User: The target is a DUF3102 domain-containing protein from Pseudomonadota, and the binder is a 74-residue minibinder.

Target sequence: MSACKPTDPASRRQFHEEHAGQARDEALRLLAQRDAMGPRWLAWVATELYHLKPSAFANMVRRELERLNTADLQFGQASKELH

Starting design: SIDELAEDILSDIWKYALKGNFKEAKSKIRKYKKMLKKLLKISKEKEKVKALLTRLDFMFELVEEDEAEEAEEN

Co-folded model of the target and the binder:
């Protein structure tokens, strides 16, 4: 095991390229439950990410979820105020 | 109950971690860990408190890995 930095940028980039689609799909699955779960959603997301392996993948899912959640909140608030 | 407390704690931390505010998320984790270690001594639900402490350790590591990756991207 190397005593150098934990992960070099090239290895992280390759991992991201190989798993980007899976991370996006997982983030969409998590986002789909936000309106149904309301206040409980954040704790549920924390639980779901806790079960994802490896933690590098969980981080990718978190980043995708942040991006999607921000975009959806802006769009969703404009659309869902009708009900 | 410990289940209700766990929901509140995880939600409070994740409100910041999900938005990339890693400094606040780590600060909250440290504060809650101190509280939970005290609670562990007197709780009748010790296994749930231990599990929650383990969850917080995972979250702290996740946030630190996220910080490191973000720093290298700049």
């Amino acid at each position: 095991m190397s005593a150098c930095k934990p992960t070099d940028p090239a290895s992280r980039r390759q991992f991201h390229e190989e798993h980007a689609g899976q991370a996006r799909d997982e983030a969409l699955r998590l986002l789909a439950q936000r309106d149904a779960m309301g206040p409980r959603w954040l704790a549920w997301v924390a639980t779901e990410l806790y079960h994802l392996k490896p933690s590098a993948f969980a981080n990718m899912v978190r980043r995708e979820l942040e991006r999607l959640n921000t975009a959806d909140l802006q769009f969703g608030q404009a659309s869902k105020e009708l009900h | 109950s410990i289940d209700e407390l766990a929901e509140d704690i995880l939600s409070d931390i994740w409100k910041y971690a999900l938005k990339g505010n890693f400094k606040e998320a780590k600060s909250k984790i440290r504060k809650y860990k101190k509280m939970l270690k005290k609670l562990l001594k007197i709780s009748k639900e010790k296994e749930k408190v231990k599990a929650l402490l383990t969850r917080l350790d995972f979250m702290f590591e996740l946030v630190e890995e996220d910080e490191a990756e973000e720093a290298e991207e700049n």

How does this design sit on the target?

Model: Mainly through its first and third helices. On helix 1, Glu7 forms a salt bridge with target Arg40, while Leu10, Trp14 and Leu18 cover a largely nonpolar surface. On helix 3, Arg55 and Phe58 lie against target Tyr50, and acidic residues farther along pair with target Arg12, Arg62 and Arg63. All structures and outcomes here are computed rather than measured, so read every effect on binding as a prediction.

User: What happens with binder Arg55 to Met?

Model: The mutant ranks lower than the parent, meaning the best design so far, here the starting one. Arg55 hydrogen-bonds to target Thr47 and rests against Thr47 and Tyr50. Methionine is long but cannot donate that bond, which may explain the drop, although the mutant has no reliable modelled placement.

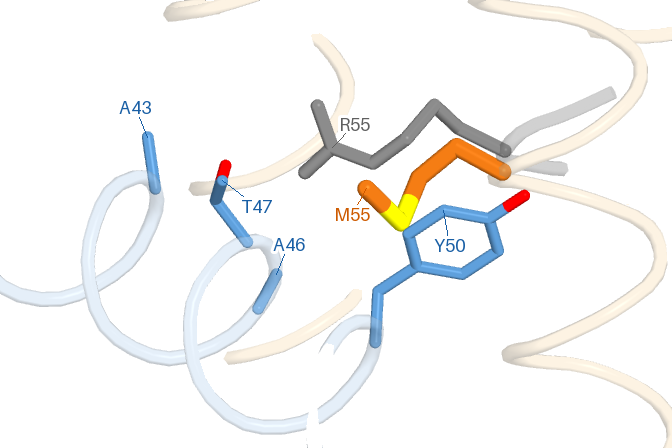
Binder Arg55 to Met near target Thr47 and Tyr50, with the old side chain gray, the new one orange and target residues blue. Only one of the repeated predictions is pictured each time, with dashes for its possible hydrogen bonds; only those that persist from model to model count as bonds in the text.

User: And Ser11 to Glu together with Arg55 to Met?

Model: This also ranks worse. Binder Ser11, on helix 1, only grazes target Pro39, Leu42 and Ala43. Glutamate there does not rescue the methionine replacement, and the complex is too uncertain to show its own effect.

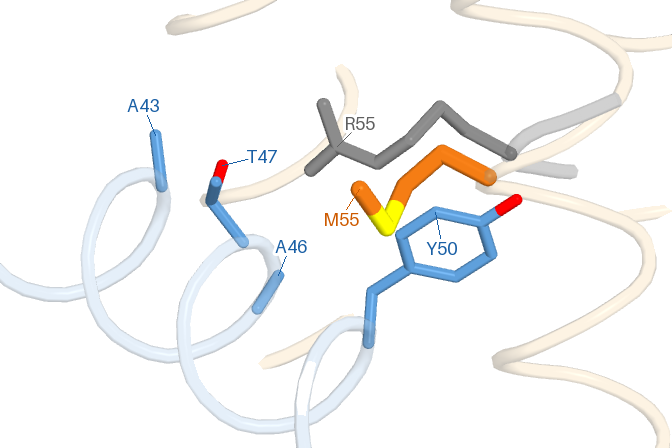
Binder Arg55 to Met beside target Ala43, Ala46, Thr47 and Tyr50.

User: What about Leu18 to Glu with Asp66 to Asn?

Model: The pair is predicted to be strongly deleterious, and yields no dependable structure. Binder Leu18 nestles against target Trp41, Leu65 and Glu66, while binder Asp66, on helix 3, forms salt bridges with target Arg62 and Arg63. Putting a charge on a greasy patch or neutralizing the aspartate could each be costly.

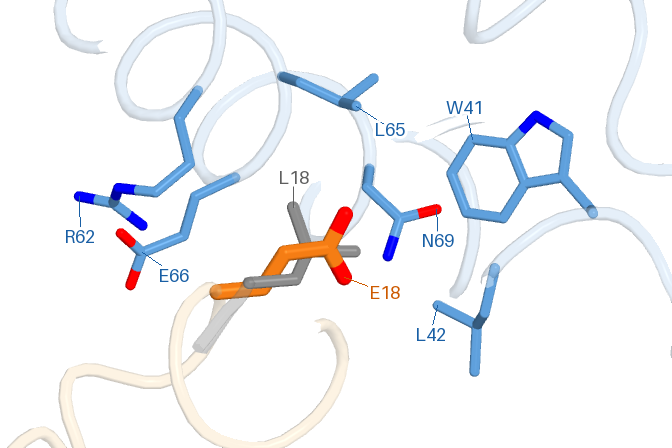
Binder Leu18 to Glu, overlaid on the parent's pose, near target Trp41, Leu65 and Glu66.

User: How does Trp14 to Glu fare?

Model: It ranks higher and becomes the parent. The tryptophan lay against target Leu42, Ala46, Leu49 and Arg62, whereas glutamate contacts Leu42 and Val45. Some contacts elsewhere disappear, including binder Phe22 against target Arg62, so packing does not readily explain the gain. An acid may suit the nearby arginine, though this model shows no salt bridge between them.

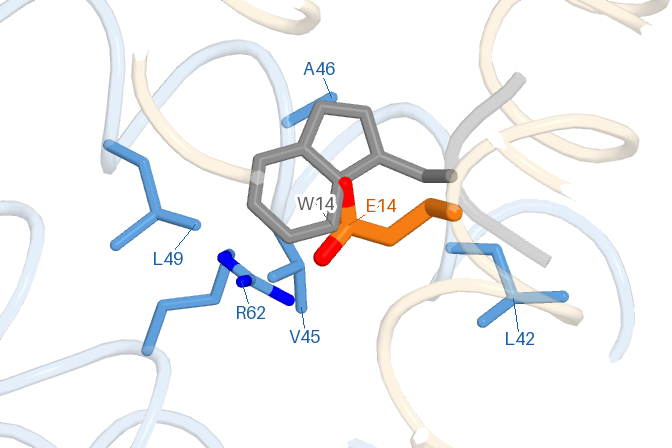
Binder Trp14 to Glu among target Leu42, Val45, Ala46, Leu49 and Arg62.

User: With Glu14 in place, what do Arg55 to Val and Val63 to Gln do?

Model: Together they are computed to be unfavorable, and the binder sits differently. Val55 touches target Ala46, Leu49 and Tyr50 but lacks the hydrogen bond to Thr47. Binder position 63, on helix 3, goes from skimming target Arg62 to contacting Leu42. Either replacement could drive the shift.

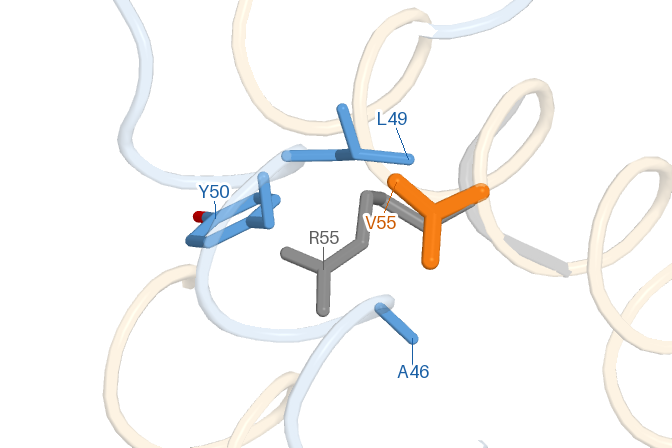
Binder Arg55 to Val near target Ala46, Leu49 and Tyr50, with the parent overlaid on the new pose.

User: What about Leu18 to Tyr?

Model: It is predicted to be roughly neutral, so the parent keeps leucine. Tyrosine retains the contact with target Glu66, trades Trp41 and Leu65 for Leu42, and hydrogen-bonds to Asn69. Binder Lys19 gains a salt bridge to target Glu66, while binder Ala17 loses its backbone hydrogen bond to target Arg62. The gains and losses plausibly cancel.

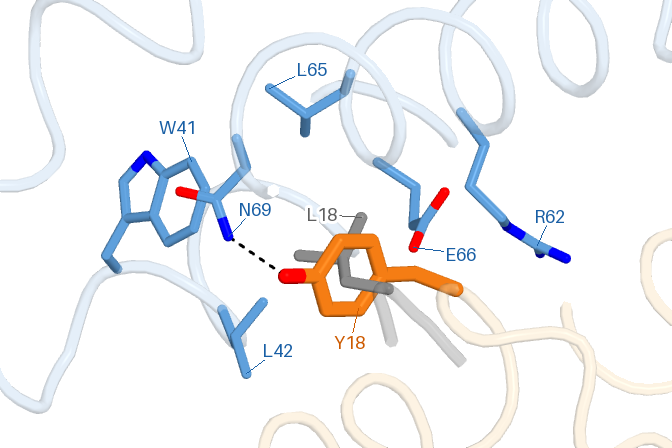
Binder Leu18 to Tyr beside target Trp41, Leu42, Leu65, Glu66 and Asn69.

User: And Phe58 to Leu with Asp66 to Glu?

Model: That mutant ranks far lower and cannot be placed with confidence. In the parent, Phe58 leans on target Leu49 and Tyr50, and Asp66 pairs with target Arg62 and Arg63. The replacements preserve nonpolar character and charge respectively, so shape or reach probably matters at one or both sites.

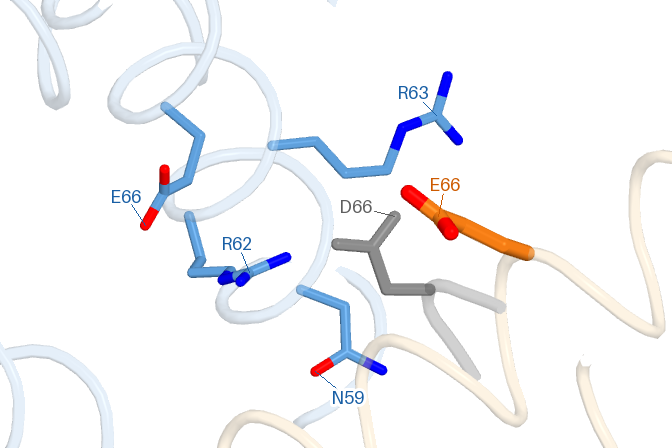
Binder Asp66 to Glu near target Asn59, Arg62, Arg63 and Glu66.

User: What does Arg55 to His do?

Model: It is predicted to destabilize the complex greatly, leaving no trustworthy arrangement. Histidine is shorter than arginine and mostly uncharged, so it may be unable to reach target Thr47 while lying along Tyr50.

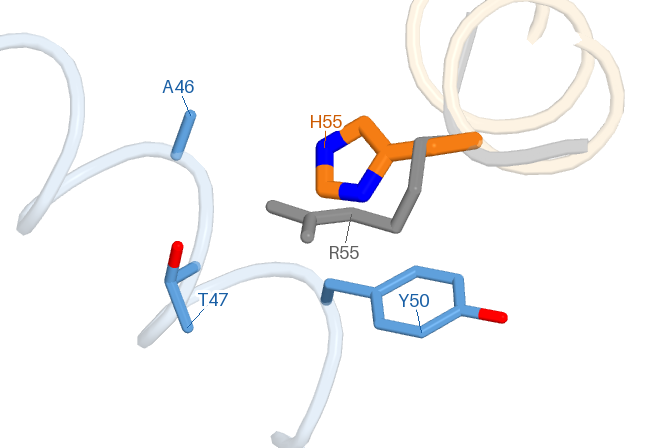
Binder Arg55 to His, superimposed on the parent's pose, near target Ala46, Thr47 and Tyr50.

User: How about Lys15 to Leu plus Leu18 to Pro?

Model: The combination ranks worse. Binder position 15, on helix 1, hardly reaches target Leu42 with either side chain. Pro18 gives up leucine's contacts with target Trp41 and Leu65 and only brushes Glu66. Lost packing and proline's tendency to disturb helices are plausible causes, though neither replacement is isolated.

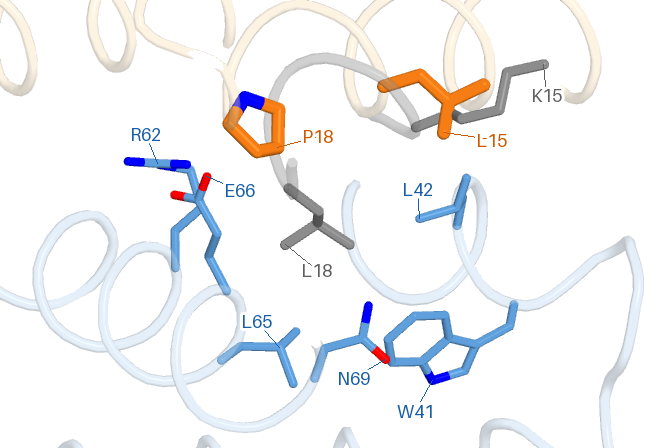
Binder Leu18 to Pro and Lys15 to Leu near target Trp41, Leu42, Leu65 and Glu66.

User: What does Arg55 to Met do in the parent carrying Glu14?

Model: Here it ranks far worse, again without a reliable placement. This parent also uses Arg55 against target Thr47 and Tyr50, which suggests that a nonpolar chain is insufficient in either background.

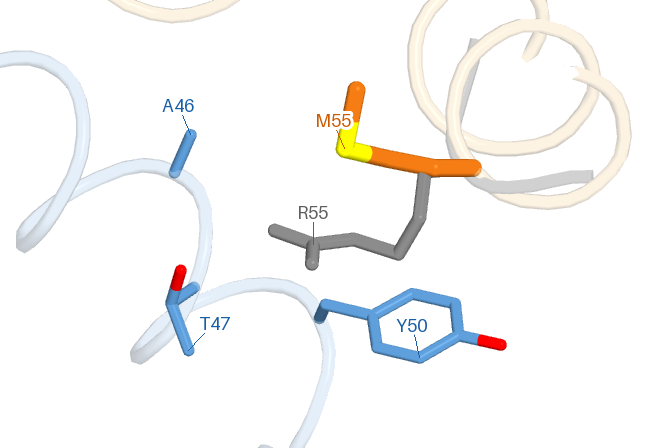
Binder Arg55 to Met, overlaid on the parent's pose, beside target Ala46, Thr47 and Tyr50.

User: And Glu70 to Val?

Model: This is predicted to be strongly beneficial, and Val70 joins Glu14 in the parent. Both side chains at this helix 3 position only skim target Arg63, so direct contact explains little. Elsewhere, binder Glu14, Ala17 and Leu62 gain packing against target Ala46, Arg62 and Ser55 respectively, and binder Asp66 no longer sits near the like charge of target Glu66. Other contacts go, including binder Phe58 with target Leu49. Removing an acid from this very acidic stretch may let the interface settle differently.

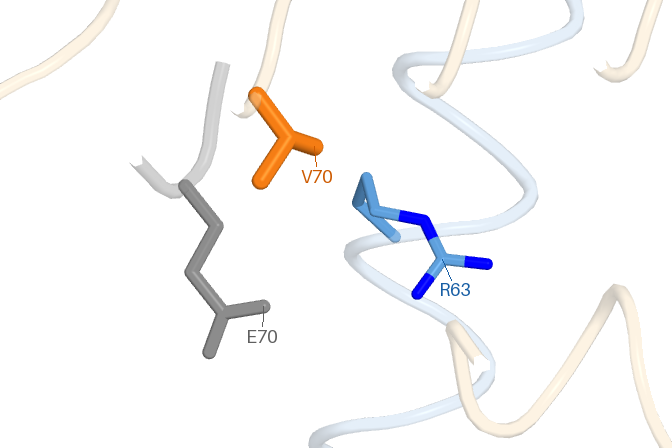
Binder Glu70 to Val beside target Arg63.

User: What happens with Ala17 to Met?

Model: It ranks about the same, and alanine stays. On helix 1, methionine keeps the contact with target Arg62 and adds a backbone hydrogen bond to it. However, the salt bridge that the current parent's Glu14 makes with that arginine is lost. These and other exchanges appear to balance.

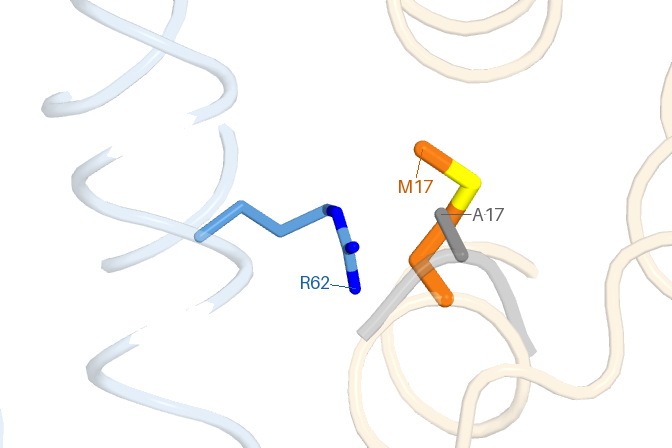
Binder Ala17 to Met beside target Arg62.

User: What about Arg55 to Phe?

Model: The replacement is computed to be highly unfavorable, with no dependable pose. In this parent, Arg55 hydrogen-bonds to target Thr47 and the backbone of Ala46. A phenyl ring could in principle lie against target Tyr50, but it can supply neither bond.

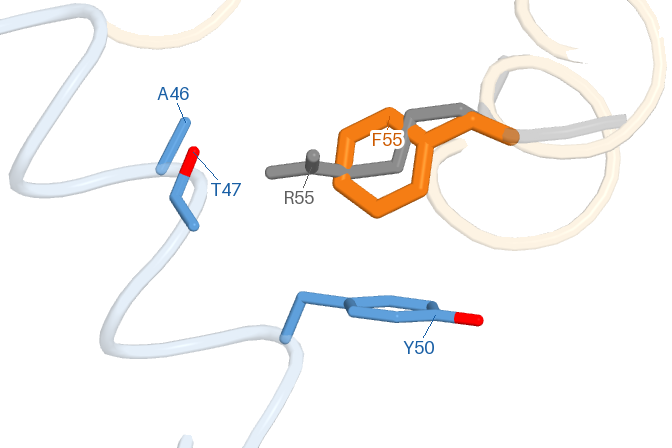
Binder Arg55 to Phe, superimposed on the parent's pose, near target Ala46, Thr47 and Tyr50.

User: How does Lys19 to Glu fare?

Model: It ranks far lower. Either side chain at this helix 1 position makes only marginal contact with target Glu66, so the contacts do not explain the drop. Repulsion between the new glutamate and that target acid is a reasonable inference, since charges act at a distance.

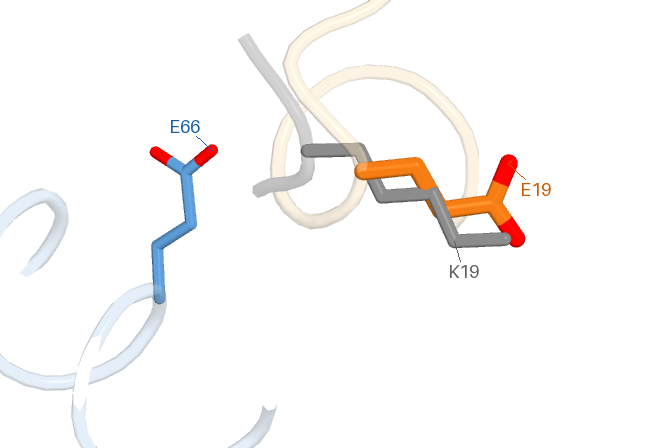
Binder Lys19 to Glu beside target Glu66.

User: And Leu18 to Trp with Glu65 to Gln?

Model: The pair is predicted to be strongly deleterious. Binder Leu18 touches target Leu65 and Glu66 in this parent, and tryptophan extends that to Trp41, Leu42 and Asn69. On helix 3, Gln65 keeps the hydrogen bond to target Ser55 and touches Asn59, but loses glutamate's salt bridge to target Lys5. Crowding or the lost charge could be responsible; broader contact alone does not secure a higher rank.

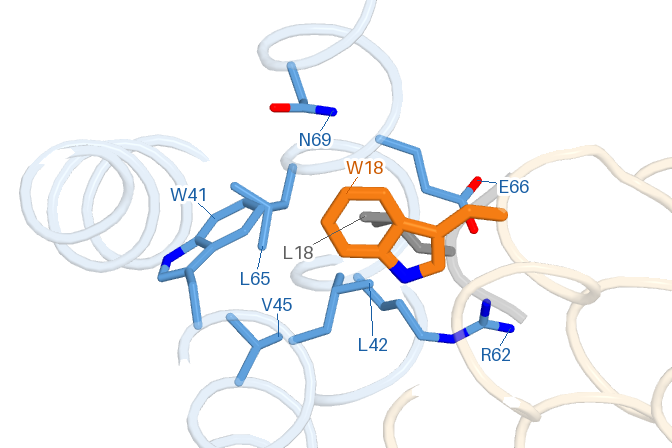
Binder Leu18 to Trp among target Trp41, Leu42, Leu65, Glu66 and Asn69.

User: What does Leu18 to Gln do?

Model: This mutant ranks far worse, and its placement is uncertain. Glutamine is near leucine in size but brings a polar amide to the spot beside target Leu65 and Glu66. Given that tyrosine is tolerated, the position seems to need a substantial nonpolar surface.

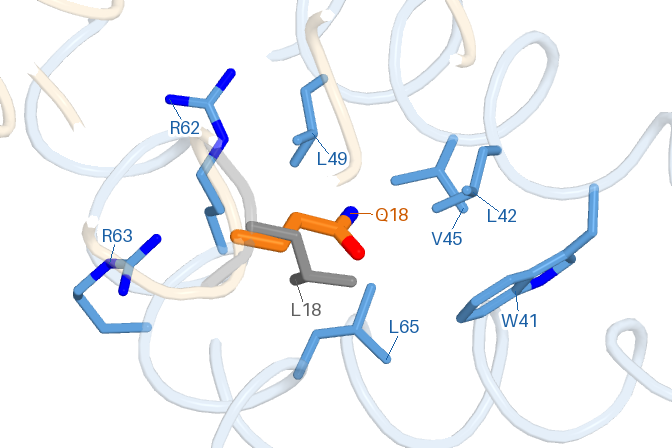
Binder Leu18 to Gln, overlaid on the parent's pose, near target Trp41, Leu42 and Leu65.

User: What about Glu7 to Gln with Glu73 to Asn?

Model: The mutant ranks better, and both replacements are kept. Gln7 loses the salt bridge to target Arg40 and now only grazes Arg40 and Ala43. Binder position 73, on helix 3, scarcely meets target His16 before or after. Binder Ser11 and Lys15 gain contacts with target Ala43 and Leu42 respectively. That packing or the reduced negative charge may help, but neither replacement can be credited alone.

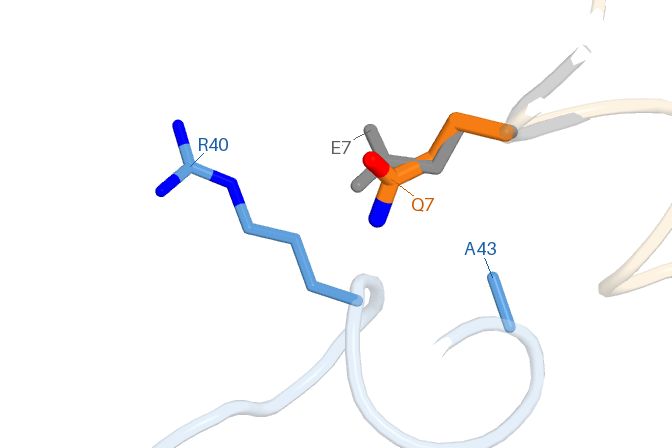
Binder Glu7 to Gln beside target Arg40 and Ala43.

User: Which design ranks highest overall?

Model: The one combining Glu7 to Gln, Trp14 to Glu, Glu70 to Val and Glu73 to Asn. It ranks far better than the start, and its interface is predicted with confidence.

Final design: SIDELAQDILSDIEKYALKGNFKEAKSKIRKYKKMLKKLLKISKEKEKVKALLTRLDFMFELVEEDEAEVAENN

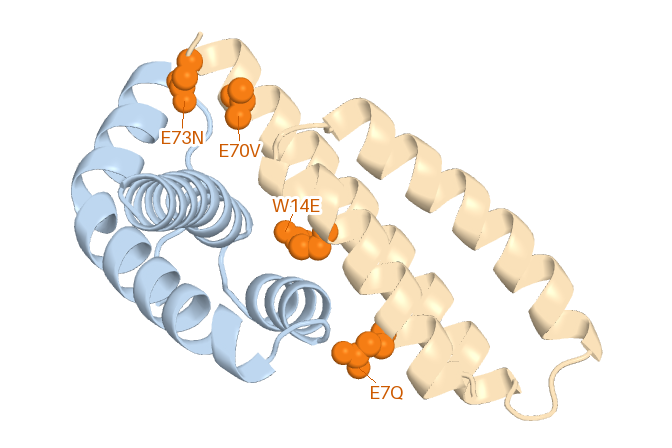
The whole final complex, with the target pale blue, the binder pale orange and side chains that differ from the start as orange spheres.

User: What does this target want from a binder?

Model: On helix 3, the predictions favor arginine at binder position 55, hydrogen-bonding to target Thr47 and the Ala46 backbone while lying against Tyr50. They also favor keeping binder Phe58 against target Tyr50, Glu65 bonded to target Ser55, and Asp66 paired with target Arg62 and Arg63, though those positions change only in double mutants. Valine is preferred to glutamate at 70, where it rests on target Arg63 in the final model.

On helix 1, they favor leucine at 18 against target Trp41, Leu65 and Glu66, with tyrosine a comparable option. Glutamate is preferred to tryptophan at 14, where it finally contacts target Leu42, Val45 and Ala46 and pairs with Arg62. Neutral amides at binder positions 7 and 73 are favored as a pair.

The predictions argue against replacing binder Arg55, putting glutamine at 18, or placing an acid at 19 near target Glu66. Glutamate, proline and tryptophan at 18 also look risky, though each appears only alongside another replacement.